The starting design is a nanobody modelled against ClpS, the ATP-dependent Clp protease adaptor protein, from Gloeobacterales. Every structure and binding effect described here is computed, and none comes from a measurement.

Target sequence: MERLHPASTAISAPTKLPTRTPVDPVKTPEKTPLRWRDWVVRIWNDPFNKFEHVVESLVRHVPGMSEDMAWSVAWQAHREGVAATYQGPREVAELVCEKLVREGLMSDCCES

Starting nanobody sequence: EVQLVESGGGLVQAGGSLRLSCVASGIIDRNGKRAWYRQPPGNERDWVATIKGDETKYADSVKGRFTVSRDNAKNTLYLQMNSLEPEDTATYYCWDNRGRIWGQGTLVTVSS

Here is the predicted structure of the unmutated complex.
Amino acid sequence: MERLHPASTAISAPTKLPTRTPVDPVKTPEKTPLRWRDWVVRIWNDPFNKFEHVVESLVRHVPGMSEDMAWSVAWQAHREGVAATYQGPREVAELVCEKLVREGLMSDCCES
Amino acid sequence: EVQLVESGGGLVQAGGSLRLSCVASGIIDRNGKRAWYRQPPGNERDWVATIKGDETKYADSVKGRFTVSRDNAKNTLYLQMNSLEPEDTATYYCWDNRGRIWGQGTLVTVSS
Repeated sequence: MERLHPASTAISAPTKLPTRTPVDPVKTPEKTPLRWRDWVVRIWNDPFNKFEHVVESLVRHVPGMSEDMAWSVAWQAHREGVAATYQGPREVAELVCEKLVREGLMSDCCES
Repeated sequence: EVQLVESGGGLVQAGGSLRLSCVASGIIDRNGKRAWYRQPPGNERDWVATIKGDETKYADSVKGRFTVSRDNAKNTLYLQMNSLEPEDTATYYCWDNRGRIWGQGTLVTVSS
């Protein structure tokens, strides 16, 4: 009940469901406007990176990424091992992935 | 593009040891970040160990039993796994900051 205020002060620890629902989503919407040709960029848990660096990298390089979303993504990667950061055309996903790897993040991209 | 090929997996009795190798094609960064992940059957891929420069970090579940190392002349990352337990059963994957993709992995099965 009191878990709405994590002890640490990171900007609100995400309270996303922990279970690795095998699903994600990326949720896999059954179809995207691009007929399943979207690509997804992920980041993987990596204790070498500080949370603040992960958040800054996401805001800087992922289109549309807000700081609040970036913190949620970083916490998801920490708790669940992996988190999606971007979904969209292949060429953009590859560029985003390259930039995140250049920041030292463990990132990959693949067709969704 | 860099390709990663993992090898060295197999069936081993609990308490035994295995050494995994990951050969990378292409030129790698001698001090770059490289890592091992594993995916237990039916579960998501979990981080195991990272080496960057001379620094290494390990997941708590493997500290003291696993050692990551590299041979830059052979573009090869190693994972020495000792005192194996049935919970170490998984497909093991390597990651390299230039690869950005996953190989097929190498299966390790630890029987009790």

Residues are numbered sequentially along each chain, not by an antibody scheme. The nanobody meets the target with its framework as well as its CDRs. Its CDR2 residues Thr50, Lys52, Glu55 and Lys57 gather around the target's Phe48, in a loop running from Asn45 to Asn49. Lys33 of CDR1 forms a salt bridge with Asp46 in that loop.

The binder's framework residues Tyr37, Arg45 and Trp102 lie against the target's Trp44, on a strand. Ala35 of CDR1 and Trp95 of CDR3 rest on the target's Met106, while Arg100 of CDR3 reaches toward its helix residue Val101. This design is the first baseline, and each mutant is built on and compared with the best design up to that point.

## Mutant 1: T50K

If T50K is made, is the predicted result a stronger or weaker binder?

Much weaker. In the baseline, Thr50 of CDR2 sits against the ring of the target's Phe48. The mutant cannot be placed reliably on the target, so its contacts are unknown. A plausible reading is that lysine's charge is costly to bury beside a nonpolar ring.

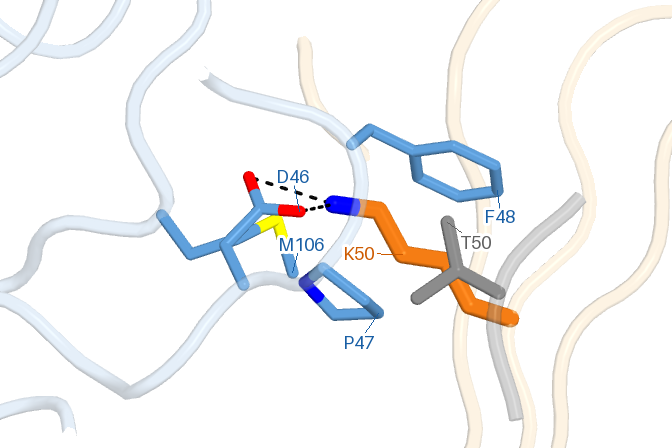
T50K is shown near the target's Asp46, Pro47, Phe48 and Met106, with the old side chain gray, the new one orange and target residues blue. In every panel, a dashed line is a polar contact in that particular model; some don't hold up in repeat predictions, and the text doesn't count them.

## Mutant 2: K33R+T56S

Should K33R+T56S be a priority when choosing which binders to make?

No, predicted binding falls. Besides its salt bridge to the target's Asp46, Lys33 lies against Phe48 and Met106 and hydrogen-bonds to the backbone of Gly104. The binder's Thr56, in CDR2, only grazes Phe48. The mutant has no dependable bound structure. Position 33 is the likelier cause because it does more at the interface, but this pair cannot settle that.

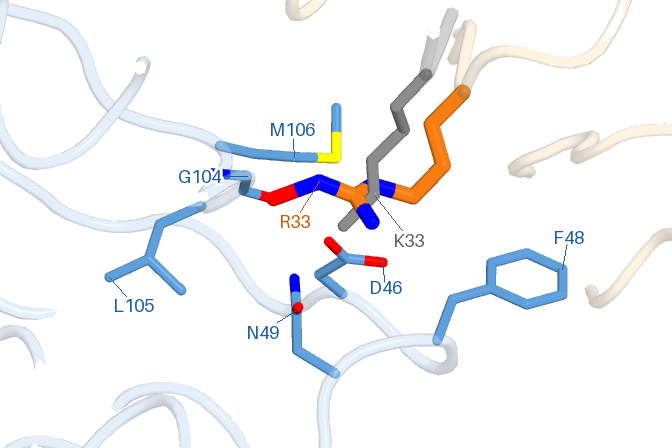
K33R is shown with the target's Asp46, Phe48, Gly104 and Met106.

## Mutant 3: A35G+T50K

Is A35G+T50K predicted to be better than the baseline, worse, or the same?

Far worse. Glycine removes the methyl group that Ala35 sets against the target's Met106, and lysine again replaces the threonine beside Phe48. No convincing complex emerges. T50K alone already causes a large predicted loss, so all that can be said of A35G is that it does not rescue it.

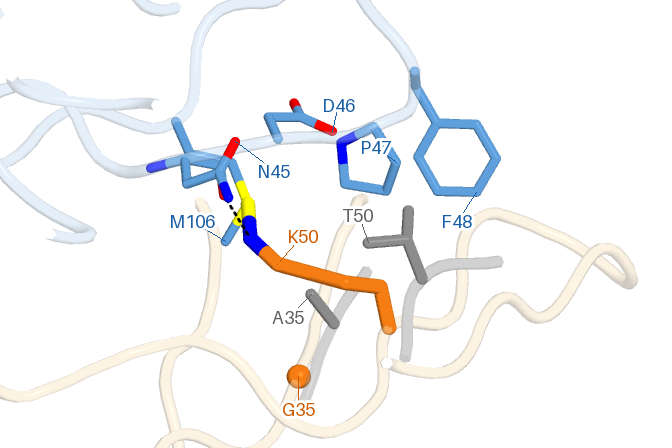
A35G+T50K is shown beside the target's Asn45 to Phe48 and Met106.

## Mutant 4: T50S+R100N

Would T50S+R100N be expected to strengthen or weaken binding?

It is expected to weaken it greatly. Serine lacks the methyl group of Thr50, next to the target's Phe48. Asparagine is much shorter than Arg100, which stretches across the target's Cys97, Glu98 and Val101. Both edits could leave gaps, but the mutant's placement is too uncertain to show this, and neither is tried alone.

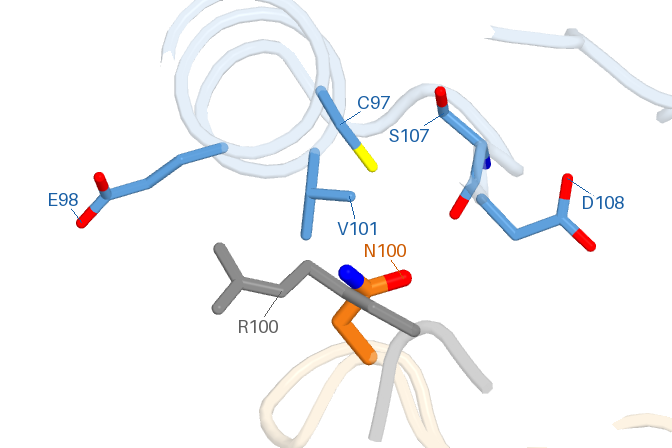
R100N is shown with the target's Cys97, Glu98, Val101, Ser107 and Asp108.

## Mutant 5: K33R+R100K

Does K33R+R100K deserve a place near the front of the queue?

No, computed binding drops. Both edits keep a positive charge, at position 33 by the target's Asp46 and at position 100 by its Cys97, Glu98 and Val101. Yet the model finds no trustworthy way to seat the mutant. Lysine ends in a compact amine and arginine in a broad, flat group, so shape may matter at one or both sites.

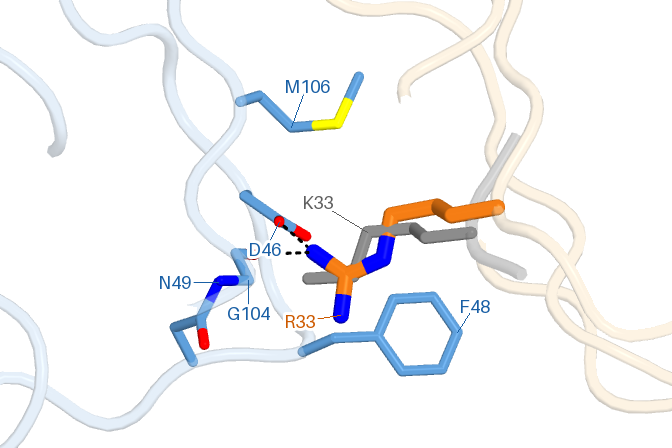
K33R appears beside the target's Asp46, Phe48, Asn49, Gly104 and Met106.

## Mutant 6: K33N

How does K33N compare with the baseline in predicted binding?

It is worse. Asparagine is neutral, so it cannot keep the salt bridge from Lys33 to the target's Asp46. It is probably also too short to reach the Gly104 backbone while covering Phe48 and Met106. This is an inference from chemistry, since the mutant's position on the target is unresolved.

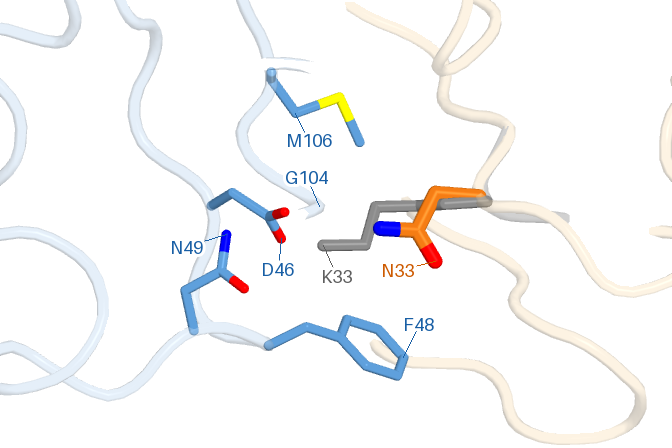
K33N, laid onto the earlier design's pose, is shown with the target's Asp46, Phe48, Gly104 and Met106.

## Mutant 7: K33R

With K33R alone, does the model give a stronger or weaker binder?

A much weaker one, again without a reliable bound structure. Arginine keeps the charge that pairs with the target's Asp46, so charge alone does not seem to be enough. Lysine may simply fit better between Asp46, Gly104 and Met106. This edit could account for the losses in mutants 2 and 5, though nothing in the contacts explains why those are milder.

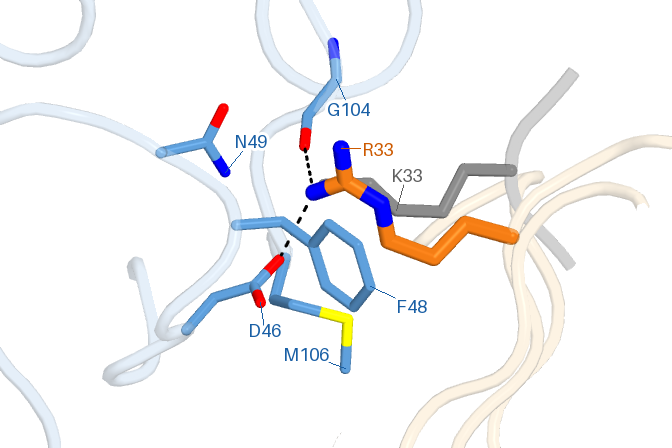
K33R is shown among the target's Asp46, Phe48, Asn49, Gly104 and Met106.

## Mutant 8: T50M+W95V

Is T50M+W95V worth prioritizing?

Yes, predicted binding rises sharply, and this mutant becomes the baseline. Where Thr50 meets only the target's Phe48, Met50 lies along Asp46, Pro47 and Phe48. Its long, flexible, uncharged side chain appears to suit that loop. In CDR3, Val95 keeps the contact with the target's Met106 using far less bulk than tryptophan.

The nanobody also shifts on the target. Its framework Glu44 now meets the target's Val82, and its own Asp46 rests against and hydrogen-bonds to the target's Asn45. A smaller residue at 95 may allow this shift while methionine fills space by the loop, but the gain belongs to the pair.

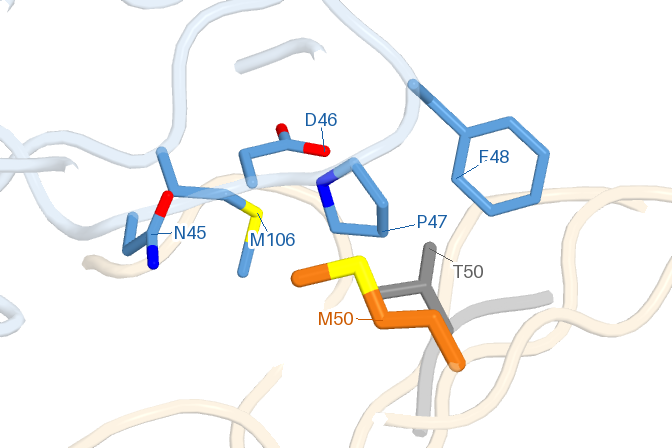
T50M is shown with the target's Asn45, Asp46, Pro47, Phe48 and Met106.

## Mutant 9: K33Y

Does K33Y come out better, worse or the same in the prediction?

Far worse. Tyr33 still lies against the target's Phe48 and Met106, but the salt bridge to Asp46 and the hydrogen bond to the Gly104 backbone are gone. The binder's Asp46 also stops resting on the target's Asn45. Nonpolar contact apparently cannot replace what the lysine's amine provides.

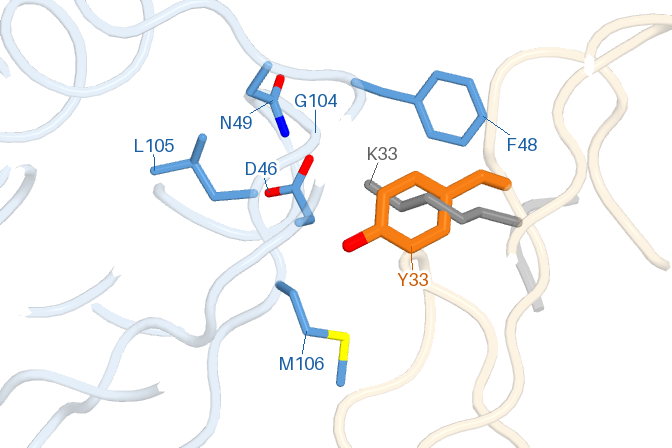
K33Y is shown with the target's Asp46, Phe48, Gly104 and Met106.

## Mutant 10: E55L+R100E

If E55L+R100E is introduced, is the modelled binder stronger or weaker?

Much weaker. In the baseline, Glu55 of CDR2 touches the target's Phe48, and Arg100 touches its Cys97. The mutant yields no credible complex. Leucine would seem a reasonable neighbour for an aromatic ring, whereas glutamate at 100 could be repelled by the target's nearby Glu98 and Asp108. That makes the charge reversal a suspect, but the edits are not separated.

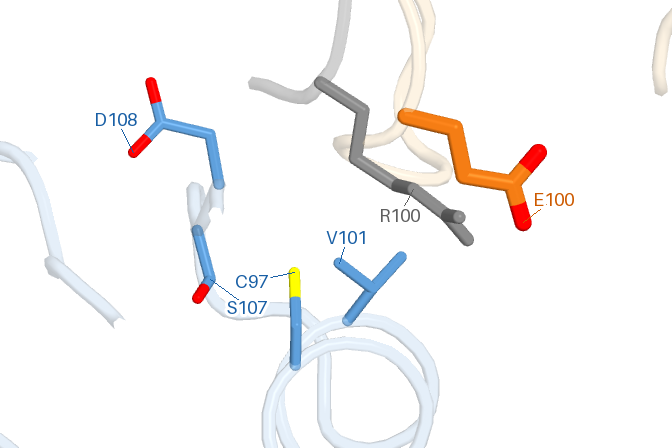
R100E is shown near the target's Cys97, Val101, Ser107 and Asp108.

## Mutant 11: M50K

Should M50K be high on the list to make?

No, predicted binding falls steeply. The baseline's Met50 covers the target's Asp46, Pro47 and Phe48, and with lysine the docking becomes uncertain. The two side chains have similar reach, so the charge is the likely problem, even with the target's Asp46 close by. This agrees with mutant 1.

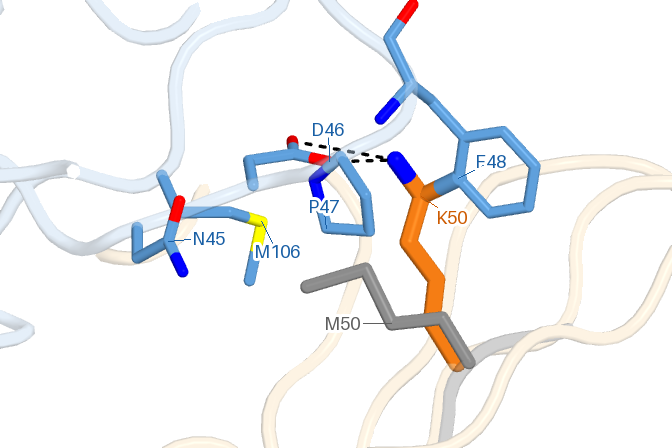
M50K is shown beside the target's Asn45 to Phe48 and Met106.

## Mutant 12: R98I

Is R98I expected to bind better than the baseline, worse, or the same?

About the same, so Arg98 stays. This CDR3 residue touches the target's Val101 and shares a backbone hydrogen bond with its Ser107. Isoleucine keeps the Val101 contact but loses the bond. Either that bond adds little, or a nonpolar partner for Val101 makes up for it.

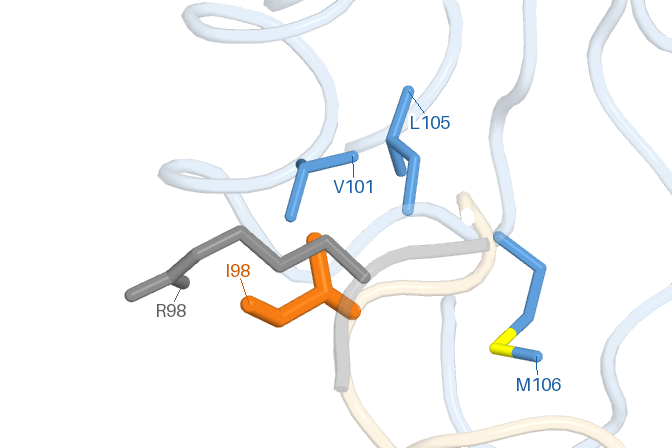
R98I is shown with the target's Val101, Leu105 and Met106.

## Mutant 13: K33R+R100K

On the present baseline, would K33R+R100K make the predicted binding stronger or weaker?

Much weaker. This time the contacts can be read. Arg33 keeps those of lysine, including the salt bridge to the target's Asp46 and the bond to the Gly104 backbone. Lys100 gives up arginine's firm contact with the target's Cys97 and merely brushes Cys97, Glu98, Ser107 and Asp108.

The looser fit at 100 may contribute, but K33R is damaging by itself in mutant 7, and the contacts show no cost for it here. A preserved set of contacts does not guarantee a preserved prediction.

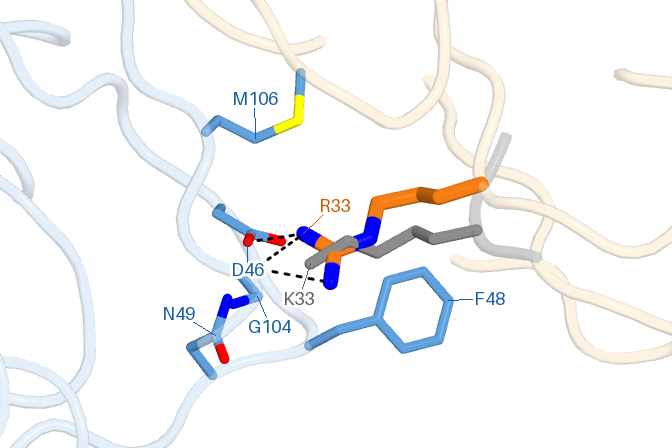
K33R is shown next to the target's Asp46, Phe48, Gly104 and Met106.

## Mutant 14: R100P

Would R100P be a sensible one to prioritize?

Yes, computed binding rises, and this mutant becomes the baseline. Arg100 touches only the target's Cys97, whereas Pro100 nestles against Trp44, Met106, Ser107 and Asp108. The binder's Arg98 loses its contact with the target's Val101, yet the trade is favorable overall. Proline's compact, nonpolar ring seems to suit this strand surface, and it may also stiffen CDR3.

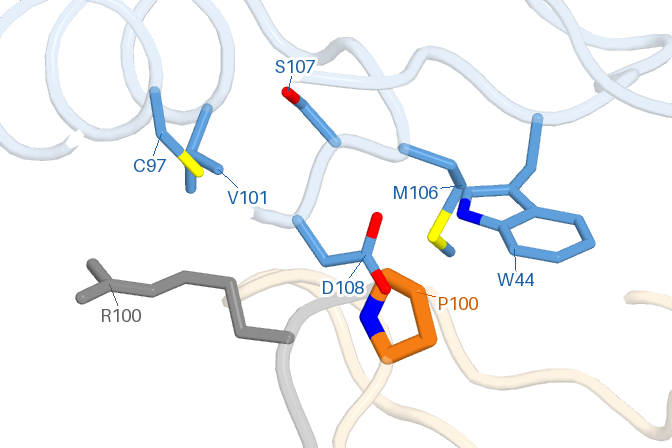
R100P is shown with the target's Trp44, Cys97, Val101, Met106, Ser107 and Asp108.

## Mutant 15: V95Y

Against the baseline, is V95Y predicted to be better, worse or the same?

Far worse, although several contacts look like gains. Tyr95 keeps valine's contact with the target's Met106 and adds a hydrogen bond to the Ser107 backbone. The binder's Tyr37 and Met50 also reach Met106, and its Arg45 moves away from the like charge of the target's Arg42.

However, Pro100 loses the target's Met106 and Asp108 and meets Val101 instead. The large ring probably crowds CDR3 out of its seat. That would fit the predicted gain in mutant 8, where tryptophan leaves this position.

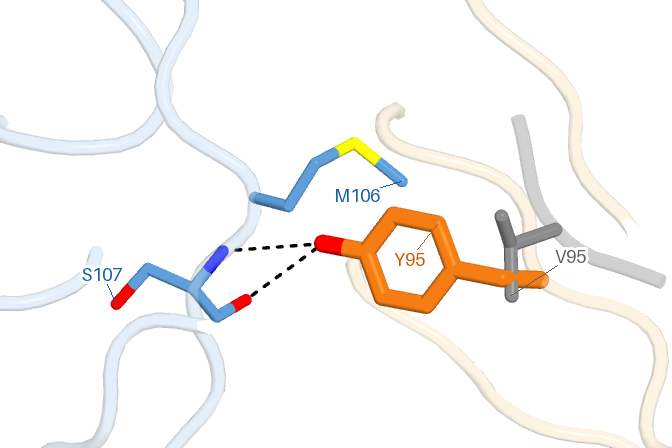
V95Y is shown with the target's Met106 and Ser107.

## Mutant 16: E55P

If E55P is made, is the expected result a stronger or weaker binder?

Neither; it is comparable, and Glu55 is kept. Proline touches the target's Phe48 as glutamate does, which suggests that this CDR2 position does not need its charge. The binder's Lys33 loses its packing against the target's Phe48 and Met106 with no evident net cost, hinting that its polar bonds matter more.

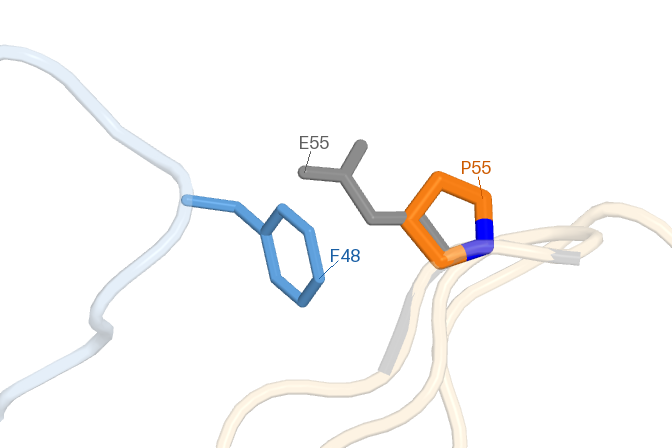
E55P is shown beside the target's Phe48.

## Mutant 17: D96G+N97T

Does D96G+N97T merit priority?

No, predicted binding falls. Both CDR3 positions are at the fringe of the interface. Gly96 skims the target's Met106 as Asp96 does, while Thr97 loses the faint touch that Asn97 has with the target's Val101. Such small contact changes do not explain the loss. Glycine's flexibility or threonine's branching may disturb the shape of the loop.

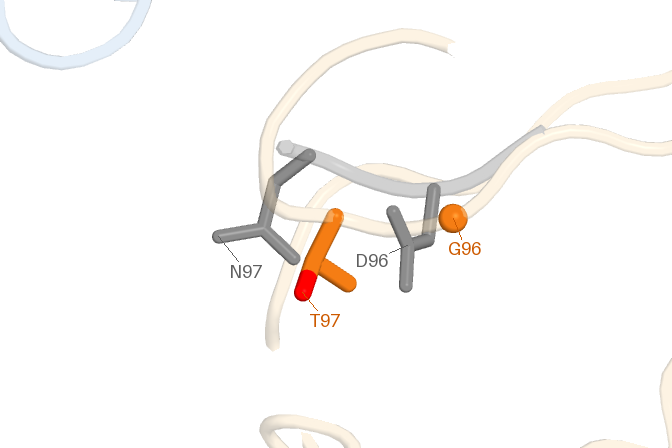
D96G+N97T is shown with the old binder laid onto the new pose, and no target residue is close enough to be drawn.

## Mutant 18: N97S+P100R

Is N97S+P100R better, worse or the same in modelled binding?

Worse. At position 97, serine swaps a glancing contact with the target's Val101 for one with Met106. Arg100 turns toward the target's Cys97 and Val101, giving up proline's hold on Trp44, Met106, Ser107 and Asp108. Since mutant 14 isolates the reverse edit, losing the proline is the likely cause, though N97S may play a part.

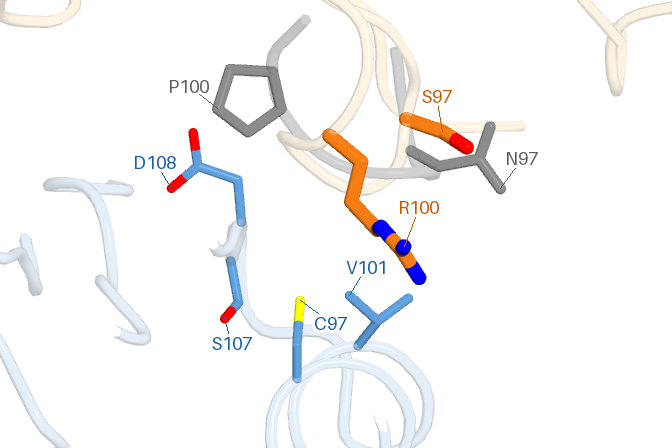
N97S+P100R is shown with the old binder laid onto the new pose, near the target's Cys97, Val101, Ser107 and Asp108.

## The final design and what ClpS favors

The best design is mutant 14, which carries T50M+W95V+R100P. It is predicted to bind far better than the starting nanobody, and its interface is modelled with confidence.

Final sequence: EVQLVESGGGLVQAGGSLRLSCVASGIIDRNGKRAWYRQPPGNERDWVAMIKGDETKYADSVKGRFTVSRDNAKNTLYLQMNSLEPEDTATYYCVDNRGPIWGQGTLVTVSS

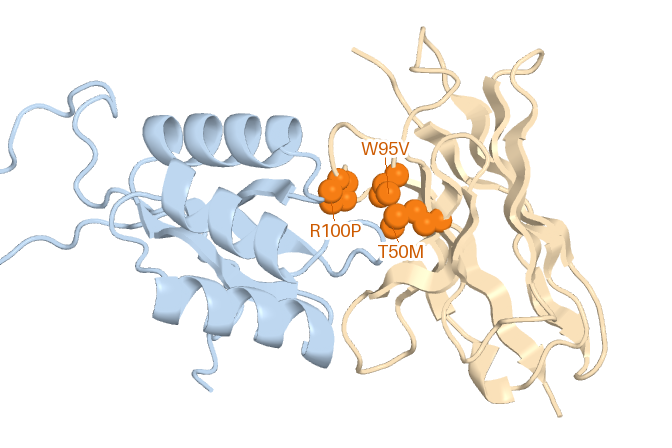
The whole final complex is shown with the target pale blue, the binder pale orange and the side chains that differ from the start as orange spheres.

The predictions favor a binder that covers both the target's Asn45 to Phe48 loop and the patch formed by Trp44 and Met106 to Asp108. At binder position 33 they favor lysine, whose amine pairs with the target's Asp46 and the Gly104 backbone. Arginine, asparagine and tyrosine all fare worse. At 50 they favor a long, uncharged methionine against the target's loop, introduced together with a small, nonpolar valine at 95 against Met106. At 100 they favor a compact proline against the target's strands.

The framework supports these positions, although it is never edited. The binder's Tyr37, Arg45 and Trp102 surround the target's Trp44, Trp102 hydrogen-bonds to Asp108, and the binder's Asp46 and Trp47 meet the target's Asn45. In CDR2, Lys52 and Lys57, also untested, flank the target's Phe48. Positions 55 and 98 each tolerate a nonpolar replacement without predicted gain.

The predictions argue against replacing Lys33, placing a positive charge at 50, putting a bulky ring at 95, or returning to arginine at 100. They also call for care at 96 and 97, where edits can lower predicted binding even though the residues hardly meet the target.